Mutating a minibinder against an actinomycete thioesterase family protein

The target is a thioesterase family protein from Actinomycetes, possibly one domain of a larger chain. The site spans several beta strands, an adjoining helical surface and nearby loops.

Target sequence: MGRWRLGLFTAEHHLAYYSELREGDSFSVHARVLDRSDKAVHMMTFLLDRERDRLSNTLEILLVHVDLEQRRATPLPRDIATALDGFLAMSAALGWDAPTCGAMRIRR

The starting binder has 65 residues, with two helices followed by two strands.

Starting sequence: QEALIKLAVKALVKMLKHGPEDNSPAVMGKVARLLEEAREEAKKNGRVITFYSKEPIEVTVEEEQ

Structure prediction before any mutation:
Amino acid sequence: MGRWRLGLFTAEHHLAYYSELREGDSFSVHARVLDRSDKAVHMMTFLLDRERDRLSNTLEILLVHVDLEQRRATPLPRDIATALDGFLAMSAALGWDAPTCGAMRIRR
Amino acid sequence: QEALIKLAVKALVKMLKHGPEDNSPAVMGKVARLLEEAREEAKKNGRVITFYSKEPIEVTVEEEQ
Repeated sequence: MGRWRLGLFTAEHHLAYYSELREGDSFSVHARVLDRSDKAVHMMTFLLDRERDRLSNTLEILLVHVDLEQRRATPLPRDIATALDGFLAMSAALGWDAPTCGAMRIRR
Repeated sequence: QEALIKLAVKALVKMLKHGPEDNSPAVMGKVARLLEEAREEAKKNGRVITFYSKEPIEVTVEEEQ
């Protein structure tokens, strides 16, 4: 397997907790890509409690790509940007709205 | 909160490296159902805790092996 590194930082995040998850509980994490720019990704994750078959939390997040050597925001690699566009299309096709907070968006 | 952010980044990296099968339409249909159940319960009992932050947290993506 080849080696690669991707520098990311959160610009904003919004967490909604619906139920507790205890240490050691089985869980799964599922994601939707909501938007992207040349340098940033807006996404939401859904953490499912596998012990109780319920949603524990949602995390809405803005991620910014950072060049680790220059330590500044930099455009996403083209192959990653293309993949994100595919994930965005998958999310748009689901037929239900992600429960966004309404205050988070990629600035253009 | 930082642990959850790291899990979100890991989920994104998994989609990028290995494809989005954990987020297929069928899987996300289950997610949608559980989301609606959680929201209905929260409406009934008022129990949801939210947190919003603009404080940056750096997350470096590790090599996958």

All structures and outcomes here come from computation, not measurement. Every mutation is in the binder, and each mutant is compared with the parent, the best design up to that point.

Q: What is the expected affinity change for the M28K mutant?

A: A decrease, so the parent stays. M28, in the second helix, packs against target R32, F46, L94 and W96, while lysine keeps only L94. The binder's loop residues D22 and N23 also lose hydrogen bonds. A positive charge probably suits this largely nonpolar patch beside an arginine poorly.

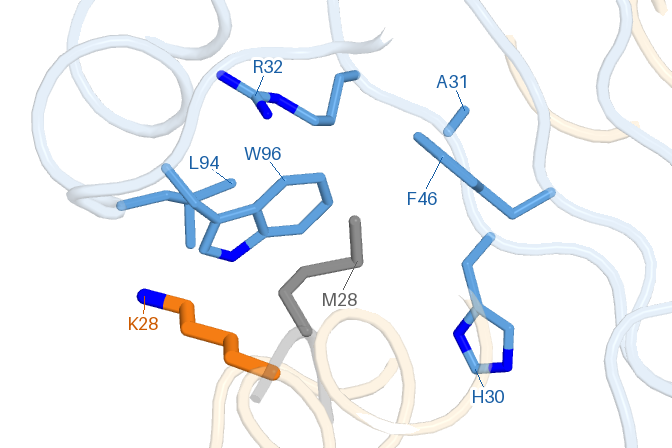
M28K near target R32, F46, L94 and W96, with the old side chain gray, the new one orange and target residues blue. The close-ups each come from a single predicted structure, whose polar contacts are dashed; the text goes by what most predictions agree on, which may be fewer bonds.

Q: Does K30L help or hurt predicted binding?

A: Neither, and it is dropped. Further along the second helix, K30 forms a salt bridge with target D53, whereas leucine only grazes target L48 and R50. The bridge seems dispensable.

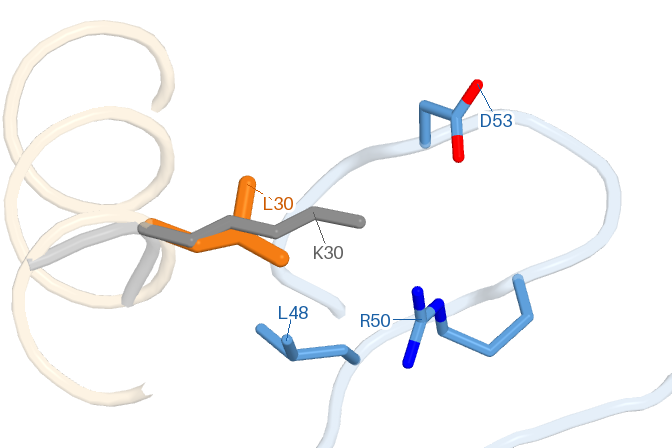
K30L with target L48, R50 and D53.

Q: Would the binder be expected to bind better or worse after K17D, P25L and F51V?

A: Worse, so none is kept. Position 17 still packs on target W4, position 25 remains peripheral, and position 51 in the first strand keeps its backbone pairing with target L15. Binder N23 loses packing on target H30 and A31, but the contacts identify no clear cause.

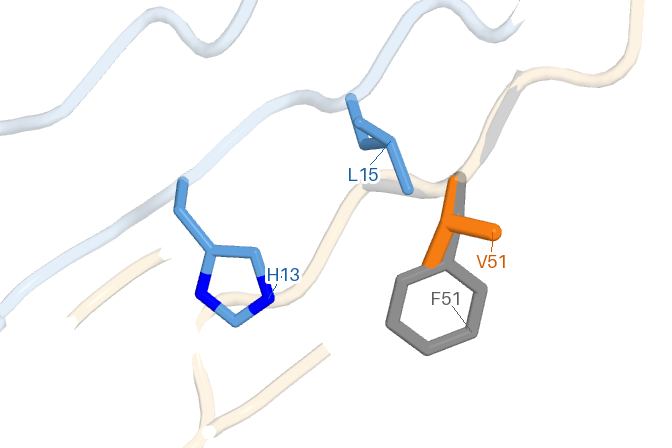
F51V with target H13 and L15.

Q: What affinity change is expected from L7K, L35F and V48H?

A: None to speak of, and the parent stays. In the first helix, K7 keeps target F27 but loses V29. In the second, F35 trades target W96 for Y18, to which the loop's H48 adds a hydrogen bond. Gains and losses may cancel.

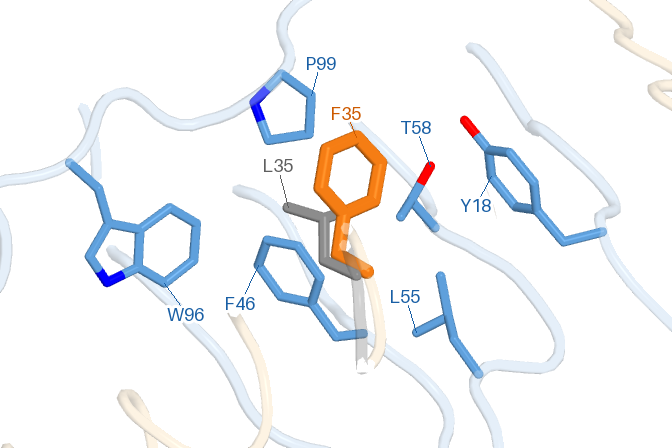
L35F with target Y18, L55, W96 and P99.

Q: Do M28L, V31I and I57V help or hurt in the model?

A: Neither, so they are set aside. L28 keeps target R32 and L94 but loses F46 and W96, while the larger I31 additionally reaches target L48. V57 preserves strand pairing with target T10. In this combination, another nonpolar residue can replace methionine at 28.

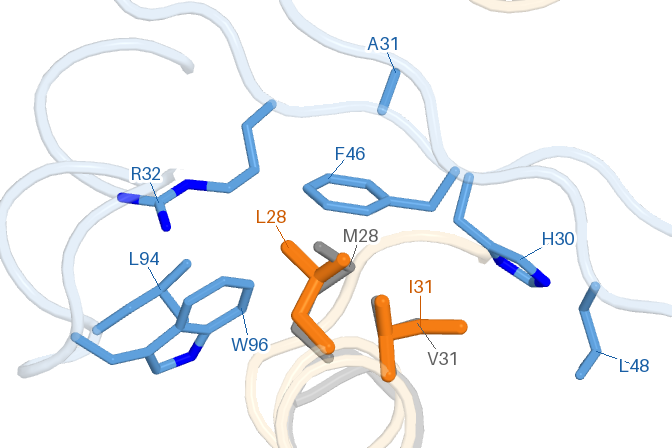
M28L and V31I with target R32, F46, L48, L94 and W96.

Q: Is binding predicted to be better or worse after K17Y, L34F and Y52F?

A: Worse, and the parent stays. Y17 in the binder adds packing on target I80, and F34 keeps leucine's partners. In the first strand, F52 lacks the hydroxyl that bonded to target E12, a plausible cost that is not tested alone. Binder K30 also loses its salt bridge, though that mattered little in K30L.

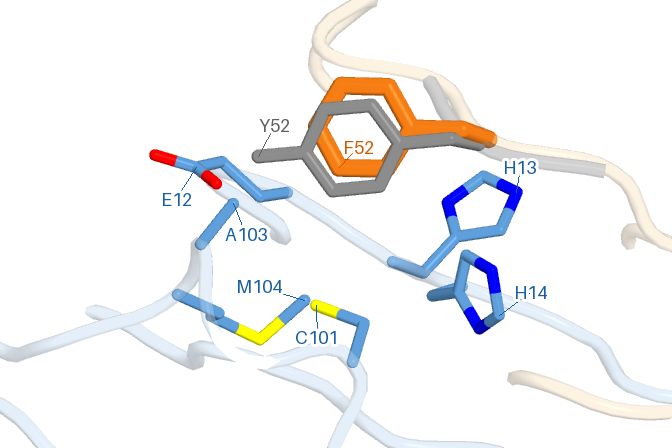
Y52F with target E12, H13 and H14.

Q: What is the expected affinity change with V13I, V27Y and Y52K?

A: A decrease, so they are discarded. Position 13 stays marginal, and Y27 loses valine's packing on target H30. K52 still lies against target H14 but, despite its charge, does not replace the bond to E12. This again suggests that tyrosine matters at 52, although V27Y could also be responsible.

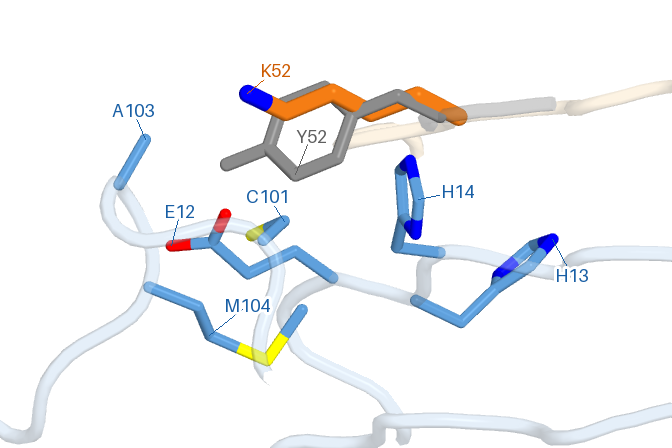
Y52K with target E12, H13 and H14.

Q: Does K54A help or hurt modelled binding?

A: Neither, and K54 is retained. This lysine, in the loop between the strands, rests against target E12, which alanine hardly reaches. The contact appears to contribute little.

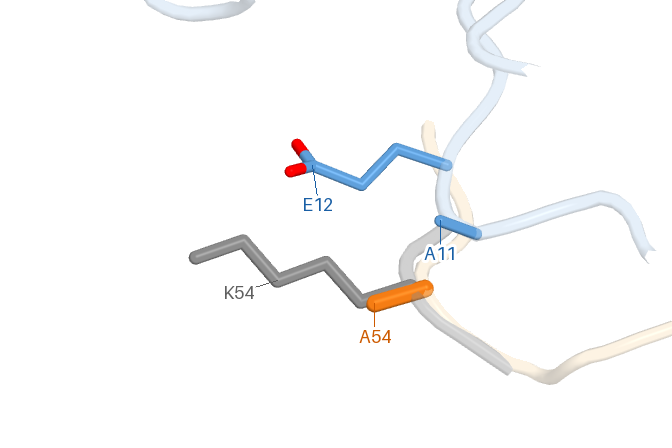
K54A with target A11 and E12.

Q: Would predicted binding be better or worse after L34I, L35F and F51W?

A: Neither; it should be similar, so the parent stays. I34 exchanges target D53 for L55, while F35 gains target F46 but loses L55 and W96. W51 keeps the backbone pairing. This face of the second helix seems to accept different large nonpolar residues.

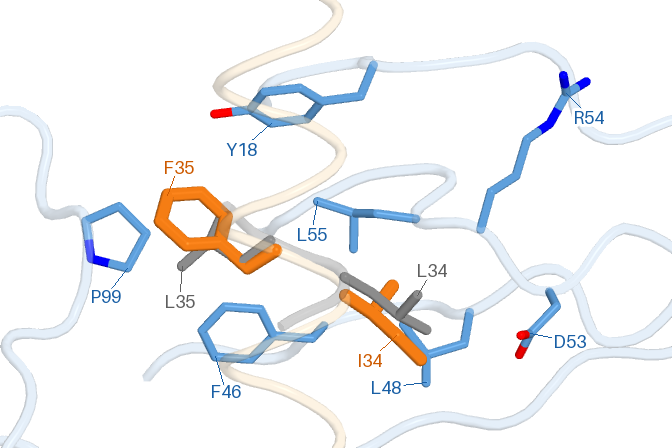
L34I and L35F with target F46, L48, D53, L55 and P99.

Q: What is the expected affinity change for the E63V mutant?

A: An increase, and this becomes the parent. At the end of the second strand, glutamate only brushes target R3 and W4. Valine packs on W4 and pairs with its backbone. Beta-branched residues favor strands, so valine probably extends the shared sheet while giving the tryptophan a nonpolar neighbor.

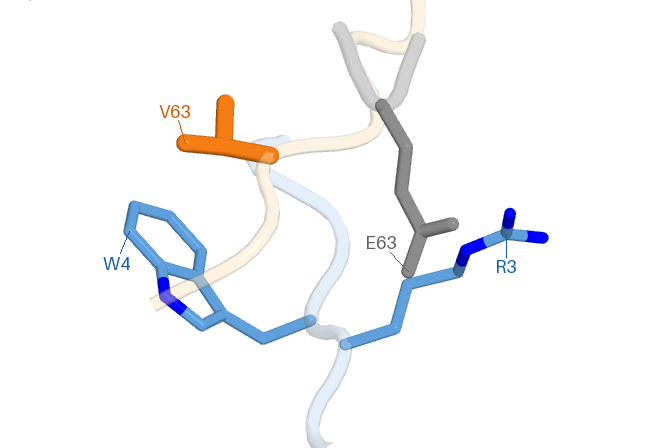
E63V with target R3 and W4.

Q: Do L12Y, A32G and L34A help or hurt predicted binding?

A: They hurt, and are dropped. In the first helix, leucine 12 packs on target M43, while tyrosine also reaches target L8, V41, L63 and L84 and hydrogen-bonds to H65. However, neighboring binder residues lose contacts, hinting at crowding. G32 and A34 also give up packing on target W96 and L48, respectively, and glycine tends to weaken helices. Any of these could contribute.

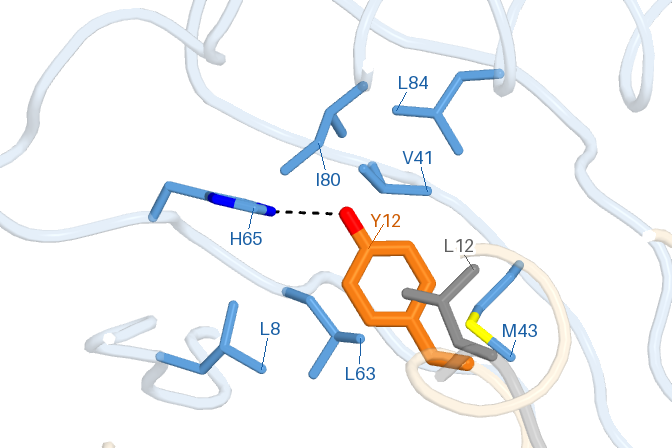
L12Y with target L8, V41, M43, L63, H65 and L84.

Q: Would the binder be expected to bind better or worse after I5V, N23S and F51H?

A: Better, and all three enter the parent. V5, in the first helix, keeps target T10 but loses H13 and I61. S23 sheds asparagine's packing yet retains the hydrogen bond to the backbone of target A31, and H51 still pairs with target L15. These contacts do not explain the gain.

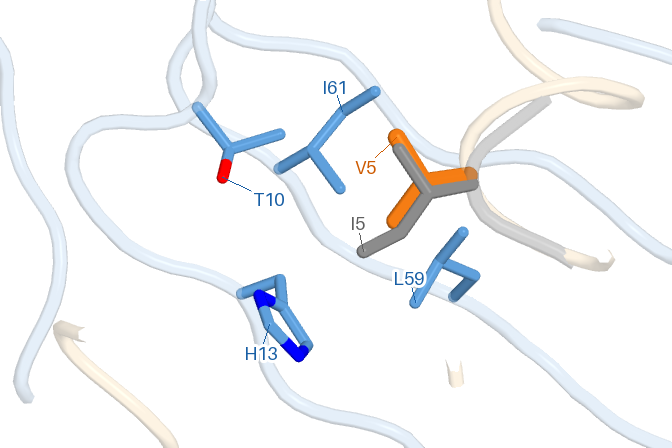
I5V with target T10, H13 and I61.

Q: What affinity change is expected from P20V, P25E and I49K?

A: A decrease, so the parent stays. V20, in the loop between the helices, loses target F87, and E25 loses target M90. K49 keeps both backbone pairing and packing with target Y17. The prolines may supply useful rigidity as well as nonpolar contact, but neither is tested alone.

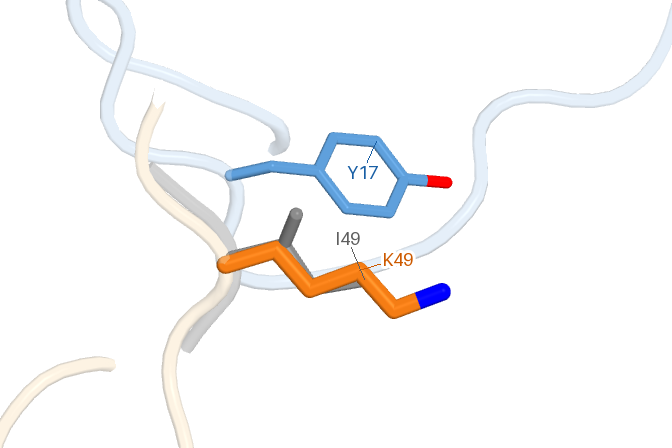
I49K with target Y17.

Q: Do D22G, E55T and E58Q help or hurt in the model?

A: Neither, and none is kept. G22 preserves the backbone hydrogen bond to target H30, which needs no side chain, and position 55 stays marginal. Q58, in the second strand, loses the salt bridge to target R71, apparently another dispensable charge pair.

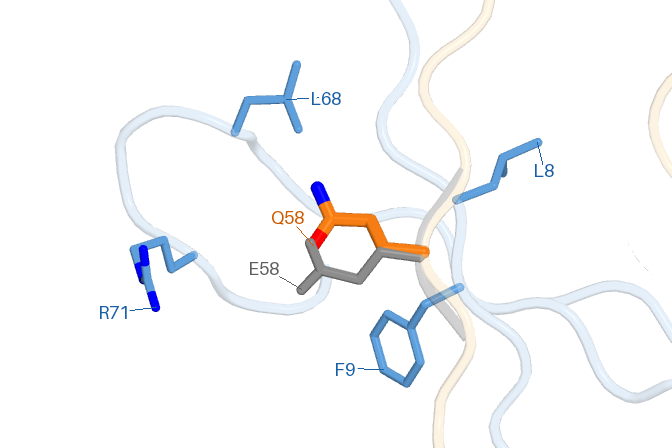
E58Q with target L8, F9, L68 and R71.

Q: Is binding predicted to be better or worse after M15G, V48F and P56S?

A: Worse, so they are discarded. F48 adds target A16 to its contact with Y18, and S56 gains a hydrogen bond to the backbone of target T10. G15, however, gives up methionine's packing on target F87 and places a flexible residue in the first helix, which may outweigh those gains.

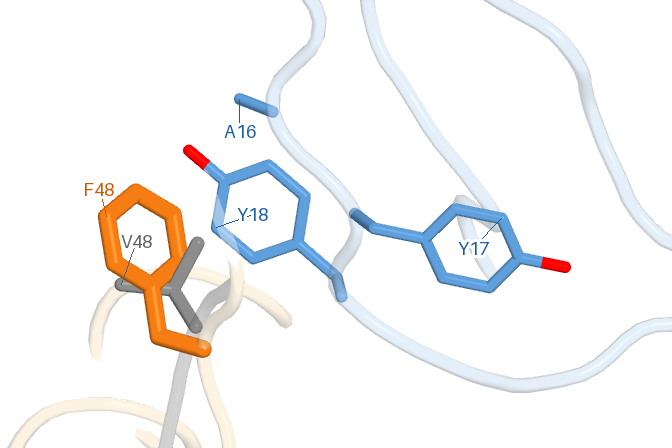
V48F with target A16, Y17 and Y18.

Q: What is the expected affinity change with S23L, V61Q and E62Q?

A: None to speak of, and the parent stays. L23 exchanges serine's hydrogen bond for packing on target R32, F87, M90 and S91. Q61 still pairs with the backbone of target L6, while Q62 trades a salt bridge with target R3 for packing on R5. The exchanges may roughly balance.

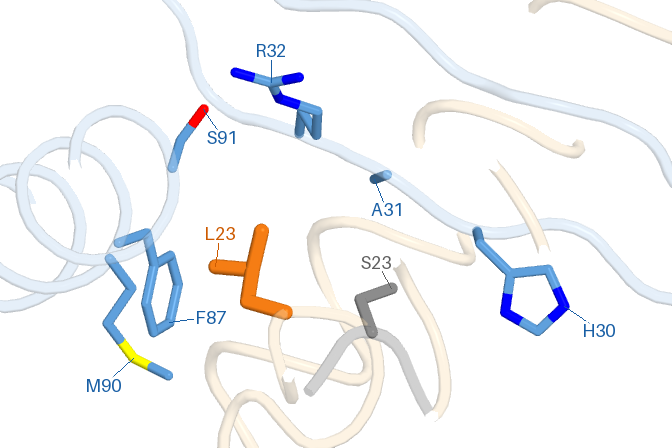
S23L with target A31, R32, F87, M90 and S91.

Q: Do Q1M, L16I and R39Q help or hurt predicted binding?

A: They help, and this mutant becomes the parent. At the N terminus, M1 replaces a hydrogen bond to target Y17 with packing on target H13 and L15. I16 keeps target I80 and F87 but loses W4, Q39 still rests on target Y18, and binder L12 gains target L84. Improved nonpolar fit along the first helix is plausible, though no single mutation can be credited.

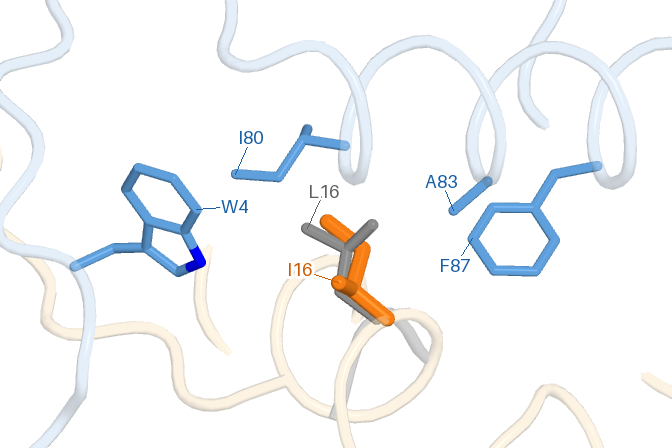
L16I with target W4, I80, A83 and F87.

Q: Would the binder be expected to bind better or worse after L12K, P56L and T60V?

A: Far worse, so the parent stays. K12 keeps target M43 but exchanges L84 for V33, putting a charge among nonpolar side chains. L56 shifts from target F9 to A11, and V60 adds target L68 to its contact with R5. Burying lysine is the likeliest cost, although it is not tested alone.

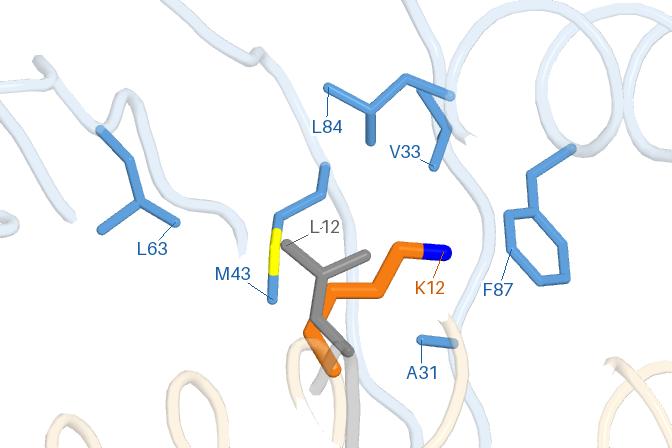
L12K with target V33, M43, L63, L84 and F87.

The best design overall carries Q1M, I5V, L16I, N23S, R39Q, F51H and E63V, and is predicted to bind far better than the starting binder, with a confidently modelled interface.

Final sequence: MEALVKLAVKALVKMIKHGPEDSSPAVMGKVARLLEEAQEEAKKNGRVITHYSKEPIEVTVEVEQ

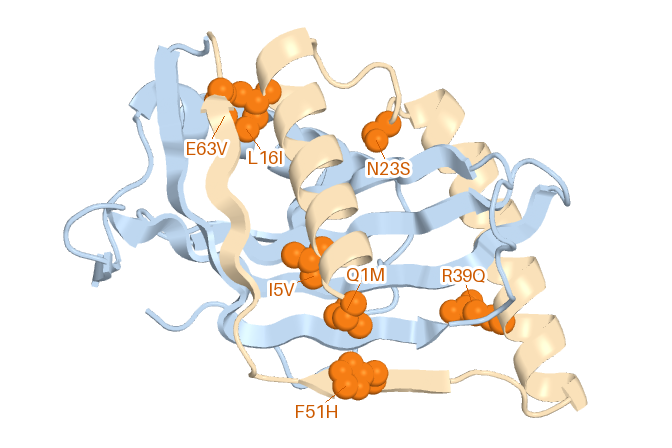
The final complex, with the target pale blue, the binder pale orange and side chains that differ from the start as orange spheres.

The predictions favor a binder that extends the target's sheet and covers the neighboring surface with nonpolar helix faces. Binder positions 49, 51 and 53 pair with target Y17, L15 and H13, and positions 57, 59, 61 and 63 with target T10, L8, L6 and W4. Valine at 63 is the one gain traced to a single mutation. Tyrosine appears preferred at 52, where it bonds to target E12.

In the first helix, the models favor aliphatic residues at 12, 15 and 16 against target M43, I80, L84 and F87, followed by proline at 20. In the second, they favor methionine or leucine at 28 near target L94, and sizeable nonpolar residues at 31, 34 and 35 over target F46, L48 and L55. The salt bridges from 30, 58 and 62 appear optional. The clearest thing to avoid is lysine at 28. Evidence from combined mutations also argues against lysine or tyrosine at 12, glycine in the helices, and replacing the prolines at 20, 25 and 56.